The starting design is a nanobody that sits against the helices and adjoining loops of its target, a nucleic acid-binding protein from Actinomycetes.

Target sequence: MTRFVIGADVAFRLAAERSAVDAGHQLVAPTLLRSQLLTQLYQAVRRGELTKKEADGRLDYVRSLRIRLLGDRVLQAVAWRIADQLGWPDTYDAEYVALTQLQADAFVTLDTALADAVRDLVTVAPYDALS

Starting design: QVQLVESGGGLVQAGGSLRLSCAASGFTSRIVFTWWYRQAPGKEREWVAAINAASGRTWYADSVKGRFTISRDNAKNTVYLQMNSLKPEDTAVYYCNVLTEDDDGDVDDYWGQGTQVTVSA

Predicted structure:
């Protein structure tokens, strides 16, 4: 069993493609994922890229992935340290990195700048590692 | 009473090795993470290495990767920093830092007093 932290961009892509995740994998994310995905889908509907019905379907698909969501005080404390160490203006990305250090084998993100910035702090895996 | 005590610092020539110890005592809360930090004179404190207490996974700052190894002895409740191929720029006070979580989910942060490492050319 391999445990992956996935970014909101990865969740969005999985829902858009309806991509299967290997049954031998477990997906983990900060509770922040929920708000980030919701906002991204809302914005896509406003831009005319999706209908509301399609956005609802994508939310249903993400729920079916059974992503384990975490948001405890330990995550907050470690995320703060990472953001501070890297000189980041906020803690959003640091929550994903911290959760990887705490609970997972690798971090999956489509953001290459983020992946490069955190390679010393976590193992970064490609999107196709999920299948 | 909760204590973190670093030891093992000293004077060593470039290319040499030292092993630092961070002995934890009196903790009733669960240690979740341990870090090593260092601070050279006139510089800001910088992160060196980290270990997850539960998984044993480790991480290193780029400046020490391949030369330093963090490890944990659960029986002795002690974390070590093995420092090999030491350079003059490794000269600093080295600090052990732990994060704990109690049964109520409260998180606390503890620092040792530090141990001096001096690497001569």
């Amino acid at each position: 069993m391999t445990r992956f932290v996935i970014g909101a961009d990865v969740a969005f892509r999985l829902a858009a493609e309806r991509s299967a995740v290997d049954a031998g994998h477990q997906l983990v994310a900060p509770t922040l994922l929920r708000s980030q995905l919701l906002t991204q889908l809302y914005q896509a509907v406003r831009r005319g890229e999706l209908t509301k019905k399609e956005a609802d379907g994508r939310l249903d698909y993400v729920r079916s992935l059974r992503i384990r969501l975490l948001g405890d005080r330990v995550l907050q404390a470690v995320a703060w340290r990472i953001a501070d160490q890297l000189g980041w203006p906020d803690t959003y990305d640091a929550e994903y990195v911290a959760l990887t250090q705490l609970q997972a084998d690798a971090f999956v993100t489509l953001d290459t700048a983020l992946a490069d910035a955190v390679r010393d702090l976590v193992t970064v895996a490609p999107y196709d590692a999920l299948s | 009473q909760v204590q973190l005590v670093e030891s093992g610092g000293g004077l060593v020539q470039a290319g040499g090795s030292l092993r630092l110890s961070c002995a934890a005592s009196g903790f009733t809360s669960r240690i979740v993470f341990t870090w090593w930090y260092r601070q050279a004179p006139g510089k800001e404190r910088e992160w060196v290495a980290a270990i997850n207490a539960a998984s044993g996974r480790t991480w290193y700052a780029d400046s020490v990767k391949g030369r330093f190894t963090i490890s944990r002895d659960n029986a002795k409740n002690t974390v070590y920093l093995q420092m090999n191929s030491l350079k003059p720029e490794d000269t600093a006070v080295y600090y052990c830092n732990v994060l704990t979580e109690d049964d109520d989910g409260d998180v606390d942060d503890y620092w040792g007093q530090g141990t001096q490492v001096t690497v001569s050319a």

Residues are numbered sequentially along each chain, without an antibody scheme. The binder's CDR3 lies along target Arg73, Val74, Ala77 and Arg81. CDR1 meets target Arg81, Gln101 and Leu102, CDR2 reaches target Gln101, Leu102, Asp105 and Leu121, and the framework touches target Gln85, Asp120 and Leu121. All structures and outcomes here are computed predictions, plausible but unconfirmed by measurement.

## Mutant 1: F33M

Does F33M disrupt the binder's association with the target?

Prediction: No, association is promoted. In CDR1, Phe33 rests against target Gln101 and Leu102, while Met33 keeps only Leu102. A flexible chain may fit here more comfortably than a rigid ring. This mutant becomes the parent, the design on which further swaps are made.

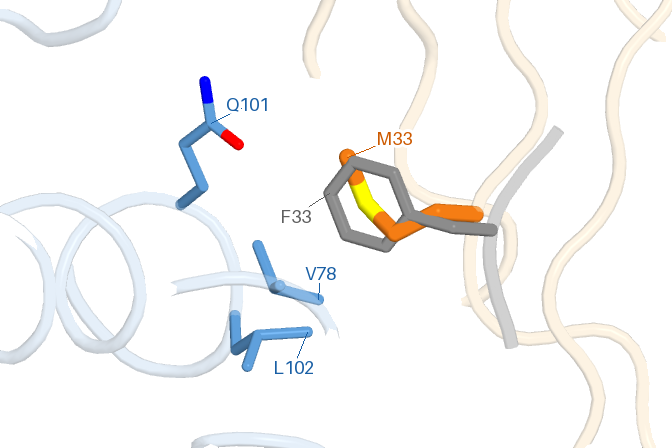
F33M beside target Val78, Gln101 and Leu102, with the old side chain gray, the new one orange and target residues blue. Here and below, any dashes link polar atoms that lie close in one sampled model; the discussion ignores those that don't recur across predictions.

## Mutant 2: V107Q/D109Y

Is V107Q/D109Y worth pursuing for binding?

Prediction: No, it binds far worse. In the parent's CDR3, Val107 leans on target Arg73 and Val74, and Asp109 forms a salt bridge with target Arg81. The mutant cannot be placed reliably, so its contacts are unknown. Losing either the nonpolar side chain or the charge could be responsible.

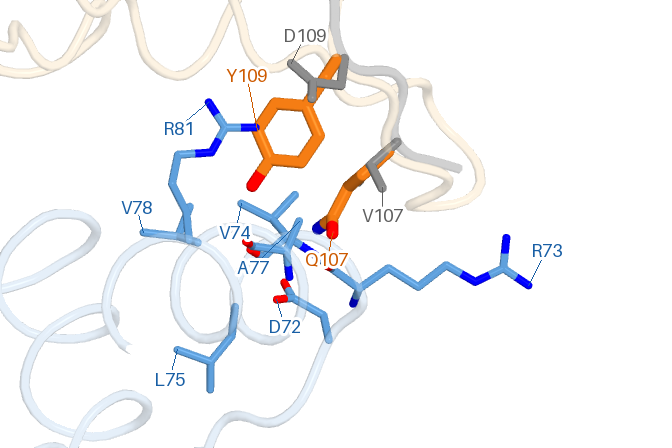
V107Q/D109Y laid onto the parent's pose, with target Arg73, Val74, Ala77 and Arg81 among the residues drawn.

## Mutant 3: D106N

Would D106N outcompete the parent for the target?

Prediction: Plausibly not; they look evenly matched. The salt bridge from CDR3's Asp106 to target Arg73 becomes a hydrogen bond, suggesting that a neutral polar partner suffices. The parent stays.

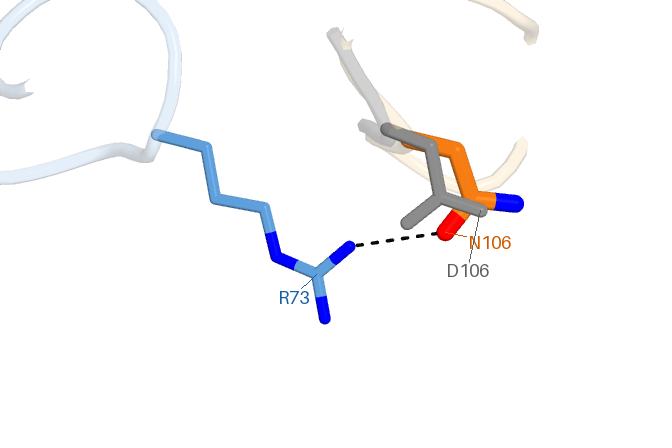
D106N beside target Arg73.

## Mutant 4: R57K

Does R57K disrupt association with the target?

Prediction: No, association is essentially unaffected. In CDR2, Arg57 lies against target Asp105 and pairs with its charge. Lys57 keeps just the salt bridge, which seems to be enough. The parent is unchanged.

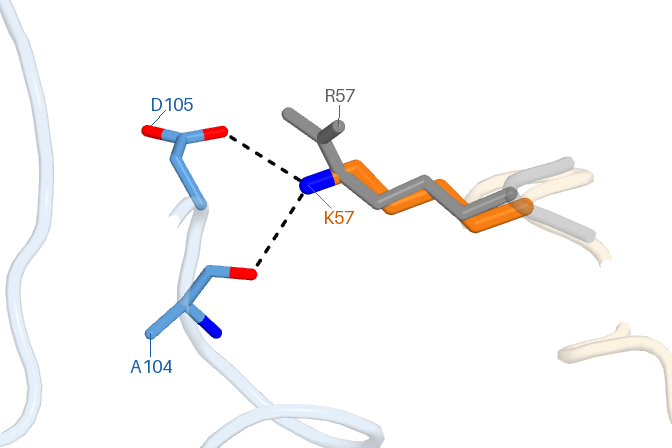
R57K beside target Ala104 and Asp105.

## Mutant 5: G105E

Is G105E worth pursuing for binding?

Prediction: No, it binds worse. Glycine and glutamate alike only graze target Arg73 from this CDR3 position, but elsewhere binder Tyr37 loses its hydrogen bond to target Gln85. Perhaps the loop needs glycine's flexibility, or resists another acid among so many.

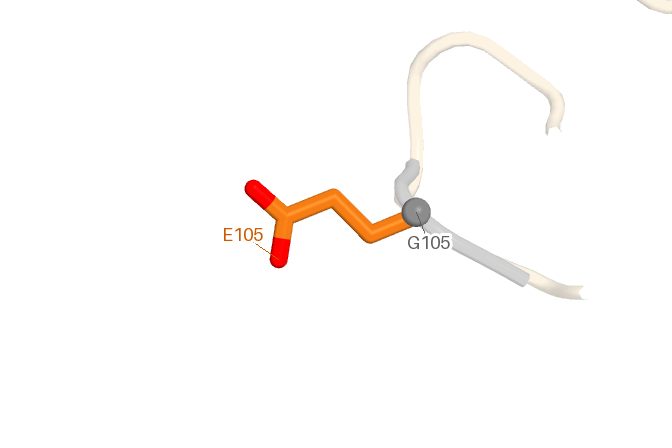
G105E, with no target residue near enough to draw.

## Mutant 6: N97W

Would N97W outcompete the parent?

Prediction: No, plausibly it would lose. Asn97 in CDR3 hydrogen-bonds to target Arg81, whereas Trp97 merely lies against it. Binder Met33, Trp35 and Trp59 gain contacts with target Gln101, Ile82 and Val122, respectively, but these apparently cannot make up for putting a bulky ring in place of a polar partner.

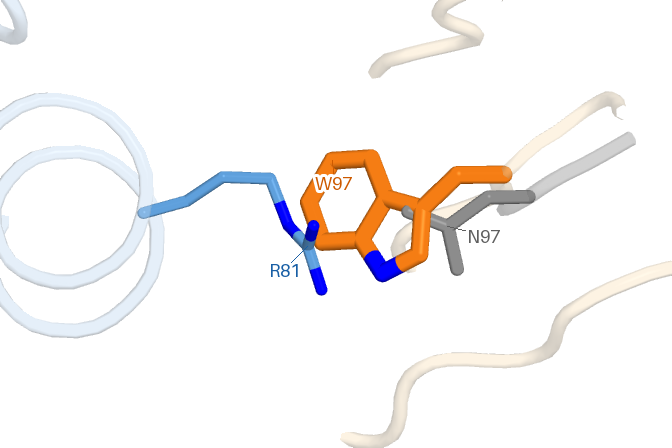
N97W beside target Arg81.

## Mutant 7: R57K/N97S

Does R57K/N97S disrupt association with the target?

Prediction: No, association is promoted. Lys57 keeps the salt bridge to target Asp105 and adds a hydrogen bond to the backbone of target Ala104. Ser97 preserves the hydrogen bond to target Arg81 with a smaller side chain. Since R57K alone is neutral, the gain probably comes from N97S or from the combination. Both swaps enter the parent.

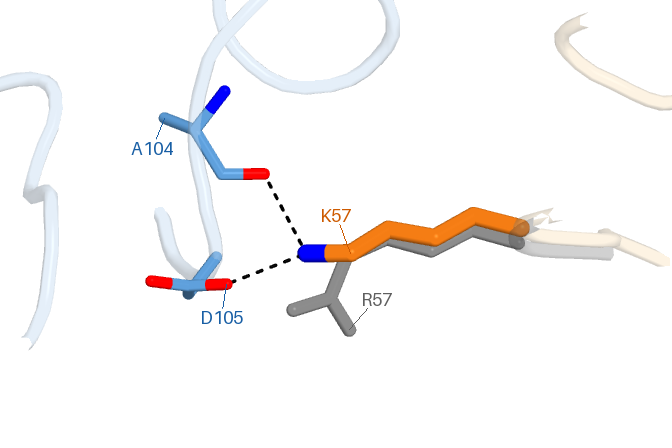
R57K beside target Ala104 and Asp105.

## Mutant 8: V32Y/N52H

Is V32Y/N52H worth pursuing for binding?

Prediction: No, it binds far worse. Val32 in CDR1 only skims target Val74 and Leu102, while Tyr32 presses on Val74. In CDR2, Asn52 hydrogen-bonds to the backbone of target Gln101 and Leu102, while His52 simply rests on Leu102.

Elsewhere, the backbone of binder Gly105 gains a hydrogen bond to target Arg73, and binder Glu101 no longer sits near the like-charged target Asp72. Crowding at 32 or the lost bonds at 52 may outweigh these changes, but the pair does not tell us which.

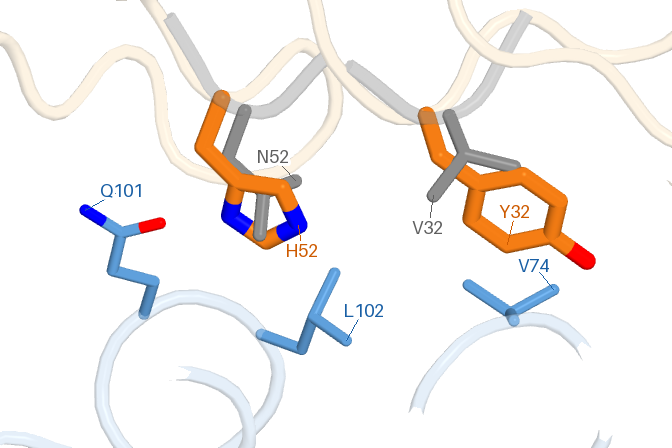
V32Y/N52H beside target Val74, Gln101 and Leu102.

## Mutant 9: D106N/V107P

Would D106N/V107P outcompete the parent?

Prediction: Plausibly not; neither has a clear edge. Asn106 again trades the salt bridge with target Arg73 for a hydrogen bond. Pro107 retains valine's contacts with target Arg73 and Val74 and adds Ala77. Being compact and nonpolar, proline seems a fair substitute. Neither swap is kept.

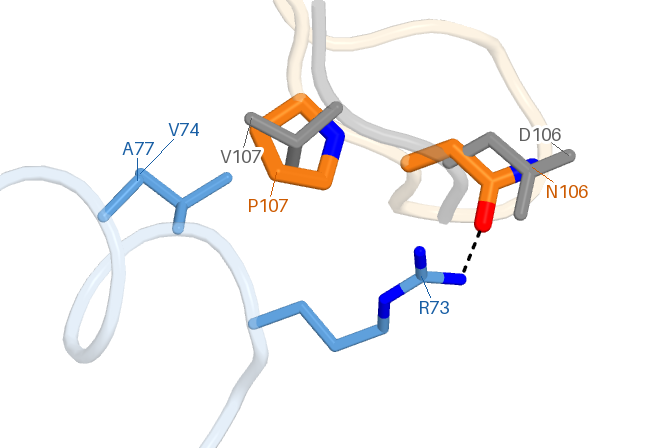
D106N/V107P beside target Arg73, Val74 and Ala77.

## Mutant 10: K57Y

Does K57Y disrupt association with the target?

Prediction: No, association is about the same. Tyr57 gives up lysine's salt bridge to target Asp105 and its bond to the target's Ala104 backbone, but lies against Asp105 and hydrogen-bonds to it. That aspartate appears content with a donor, charged or not. Lys57 stays.

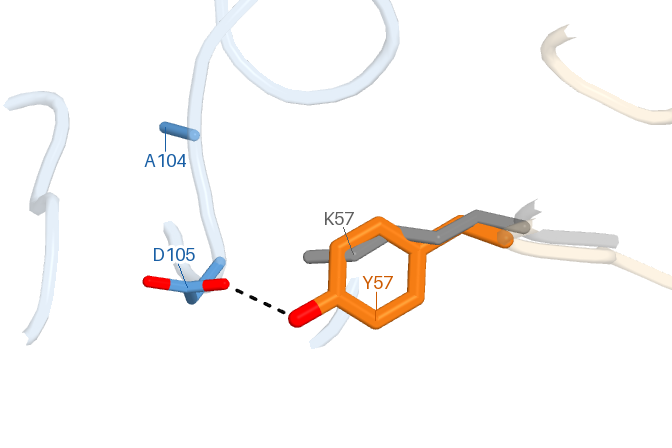
K57Y beside target Ala104 and Asp105.

## Mutant 11: V107L

Is V107L worth pursuing for binding?

Prediction: No, it binds far worse. Leu107 touches target Arg73 and Val74 just as valine does, and binder Glu101 is no longer near target Asp72, so the contacts do not explain the drop. Possibly leucine is too long for a space that accepts valine and proline.

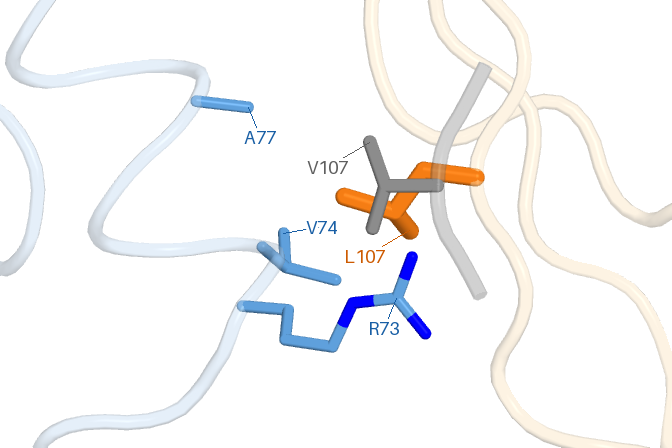
V107L beside target Arg73, Val74 and Ala77.

## Mutant 12: V32D

Would V32D outcompete the parent?

Prediction: No, plausibly it would lose by a wide margin. Where Val32 just brushes target Val74 and Leu102, Asp32 sits against Val74, and a charge beside this nonpolar surface is probably costly. Tyr32 in the earlier pair also closes in on that valine, so light, nonpolar contact may suit the position.

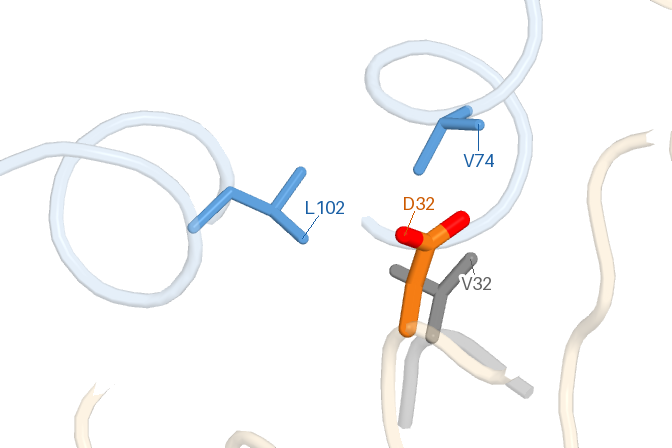
V32D beside target Val74 and Leu102.

## Mutant 13: M33L

Does M33L disrupt association with the target?

Prediction: Yes, association is disrupted. Leu33 keeps methionine's contact with target Leu102 and even adds Val78. With methionine ahead of both leucine and phenylalanine, a slim, unbranched shape seems to matter more than touching additional residues.

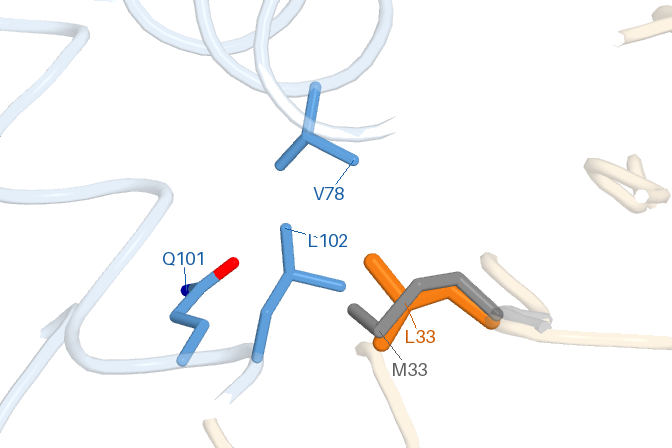
M33L beside target Val78, Gln101 and Leu102.

## Mutant 14: L99Y

Is L99Y worth pursuing for binding?

Prediction: No, it binds worse. Leu99 in CDR3 rests on target Ala77. Tyr99 spreads across target Ala77, Val78 and Arg81, hydrogen-bonding to Arg81 and the Ala77 backbone, while binder Trp35 gains contact with target Val78. These gains do not account for the result, though the ring may crowd the helix.

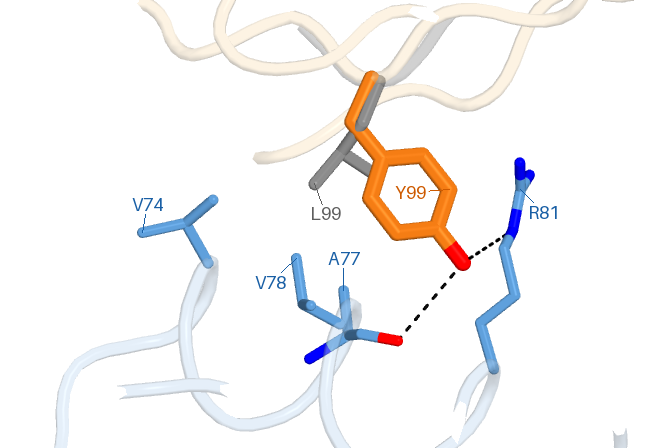
L99Y beside target Val74, Ala77, Val78 and Arg81.

## Mutant 15: S97G

Would S97G outcompete the parent?

Prediction: No, plausibly it would lose badly. Ser97 hydrogen-bonds to target Arg81, whereas Gly97 makes no lasting contact with the target. Small size alone is evidently insufficient, and serine's hydroxyl probably matters.

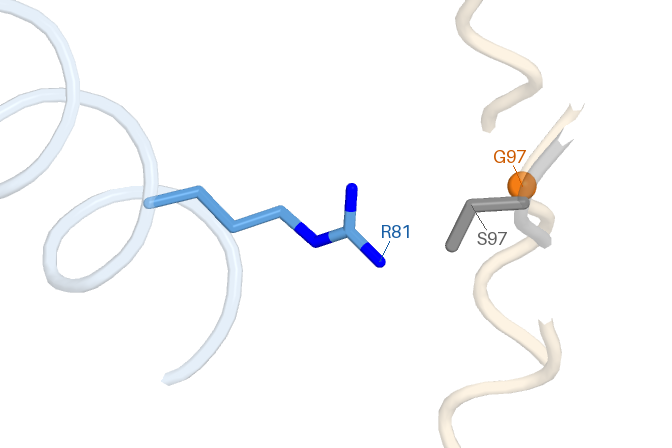
S97G beside target Arg81.

## Mutant 16: T34A

Does T34A disrupt association with the target?

Prediction: No, association is promoted. Neither Thr34 nor Ala34 in CDR1 touches the target consistently, so the effect is presumably indirect, perhaps through the seating of neighboring Met33 and Trp35. Binder Glu101 is no longer close to target Asp72, but that also happens in mutants that fare far worse. T34A joins the parent.

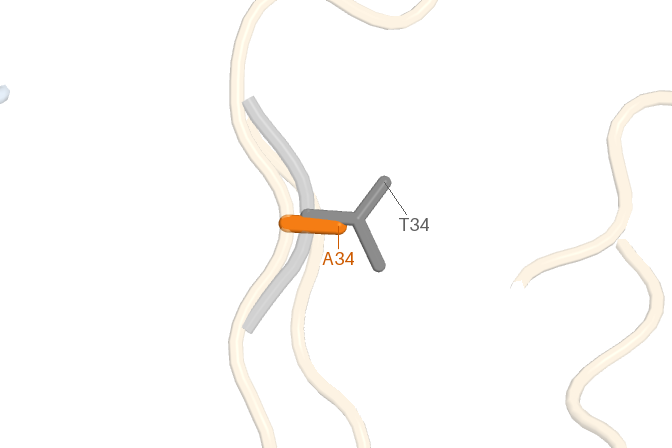
T34A, with no target residue near enough to draw.

## Mutant 17: L99F/E101P

Is L99F/E101P worth pursuing for binding?

Prediction: No, it binds far worse. Phe99 extends leucine's contact with target Ala77 to Val78 and Arg81, and Pro101 touches target Val74 as glutamate does. Binder Val107, however, loses contact with target Arg73. The ring's bulk, proline's rigidity or both may distort CDR3.

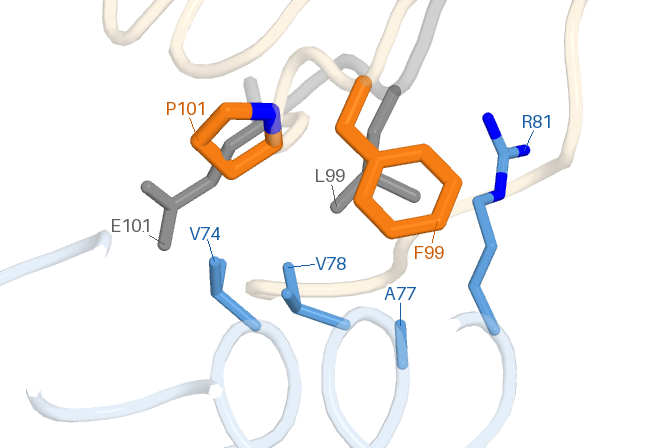
L99F/E101P beside target Val74, Ala77, Val78 and Arg81.

## Mutant 18: S97Y

Would S97Y outcompete the parent?

Prediction: No, plausibly it would fall far behind. Tyr97 lies against target Arg81 without serine's hydrogen bond, and binder Asp109 loses its salt bridge to the same arginine. A new salt bridge from binder Asp62 to target Arg119 apparently cannot compensate.

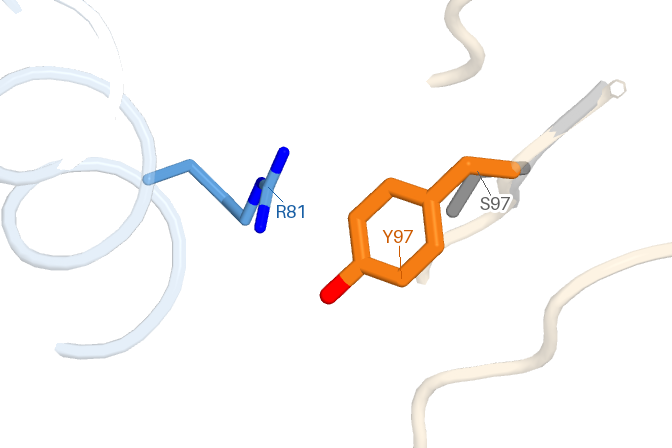
S97Y beside target Arg81.

## The final design and what the target wants

The best design overall is mutant 16, which carries F33M/T34A/R57K/N97S. It is predicted to bind far better than the start, with a confidently modelled interface.

Final sequence: QVQLVESGGGLVQAGGSLRLSCAASGFTSRIVMAWWYRQAPGKEREWVAAINAASGKTWYADSVKGRFTISRDNAKNTVYLQMNSLKPEDTAVYYCSVLTEDDDGDVDDYWGQGTQVTVSA

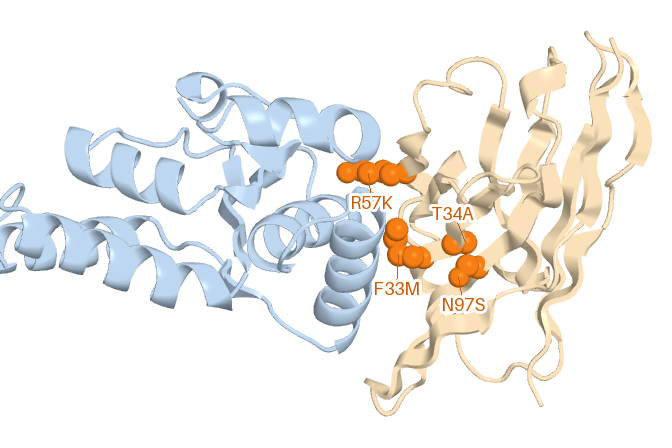
The whole final complex, with the target pale blue, the binder pale orange and side chains that differ from the start as orange spheres.

The predictions favor polar partners for target Arg81: a small hydrogen-bonding side chain at binder position 97, alongside the Asp109 salt bridge. Against the target's nonpolar patches they favor modest, nonaromatic side chains, with binder Met33 on Leu102, Leu99 on Ala77 and a compact Val107 on Val74. Just off the interface, alanine is preferred to threonine at binder position 34.

Target Asp105 and Arg73 seem more tolerant, accepting charged or neutral hydrogen-bonding partners at binder positions 57 and 106, respectively. Binder Trp35, Trp47, Asn52, Trp59, Lys65 and Glu101 also form part of the modelled interface, although, as with Asp109, no mutant isolates their contributions.

In the binder, the predictions disfavor aromatic rings at 97 and 99, glycine at 97, leucine at 33 and 107, aspartate at 32 and glutamate at 105. On this target they tend to reward a side chain of fitting size and polarity over one that simply touches more residues.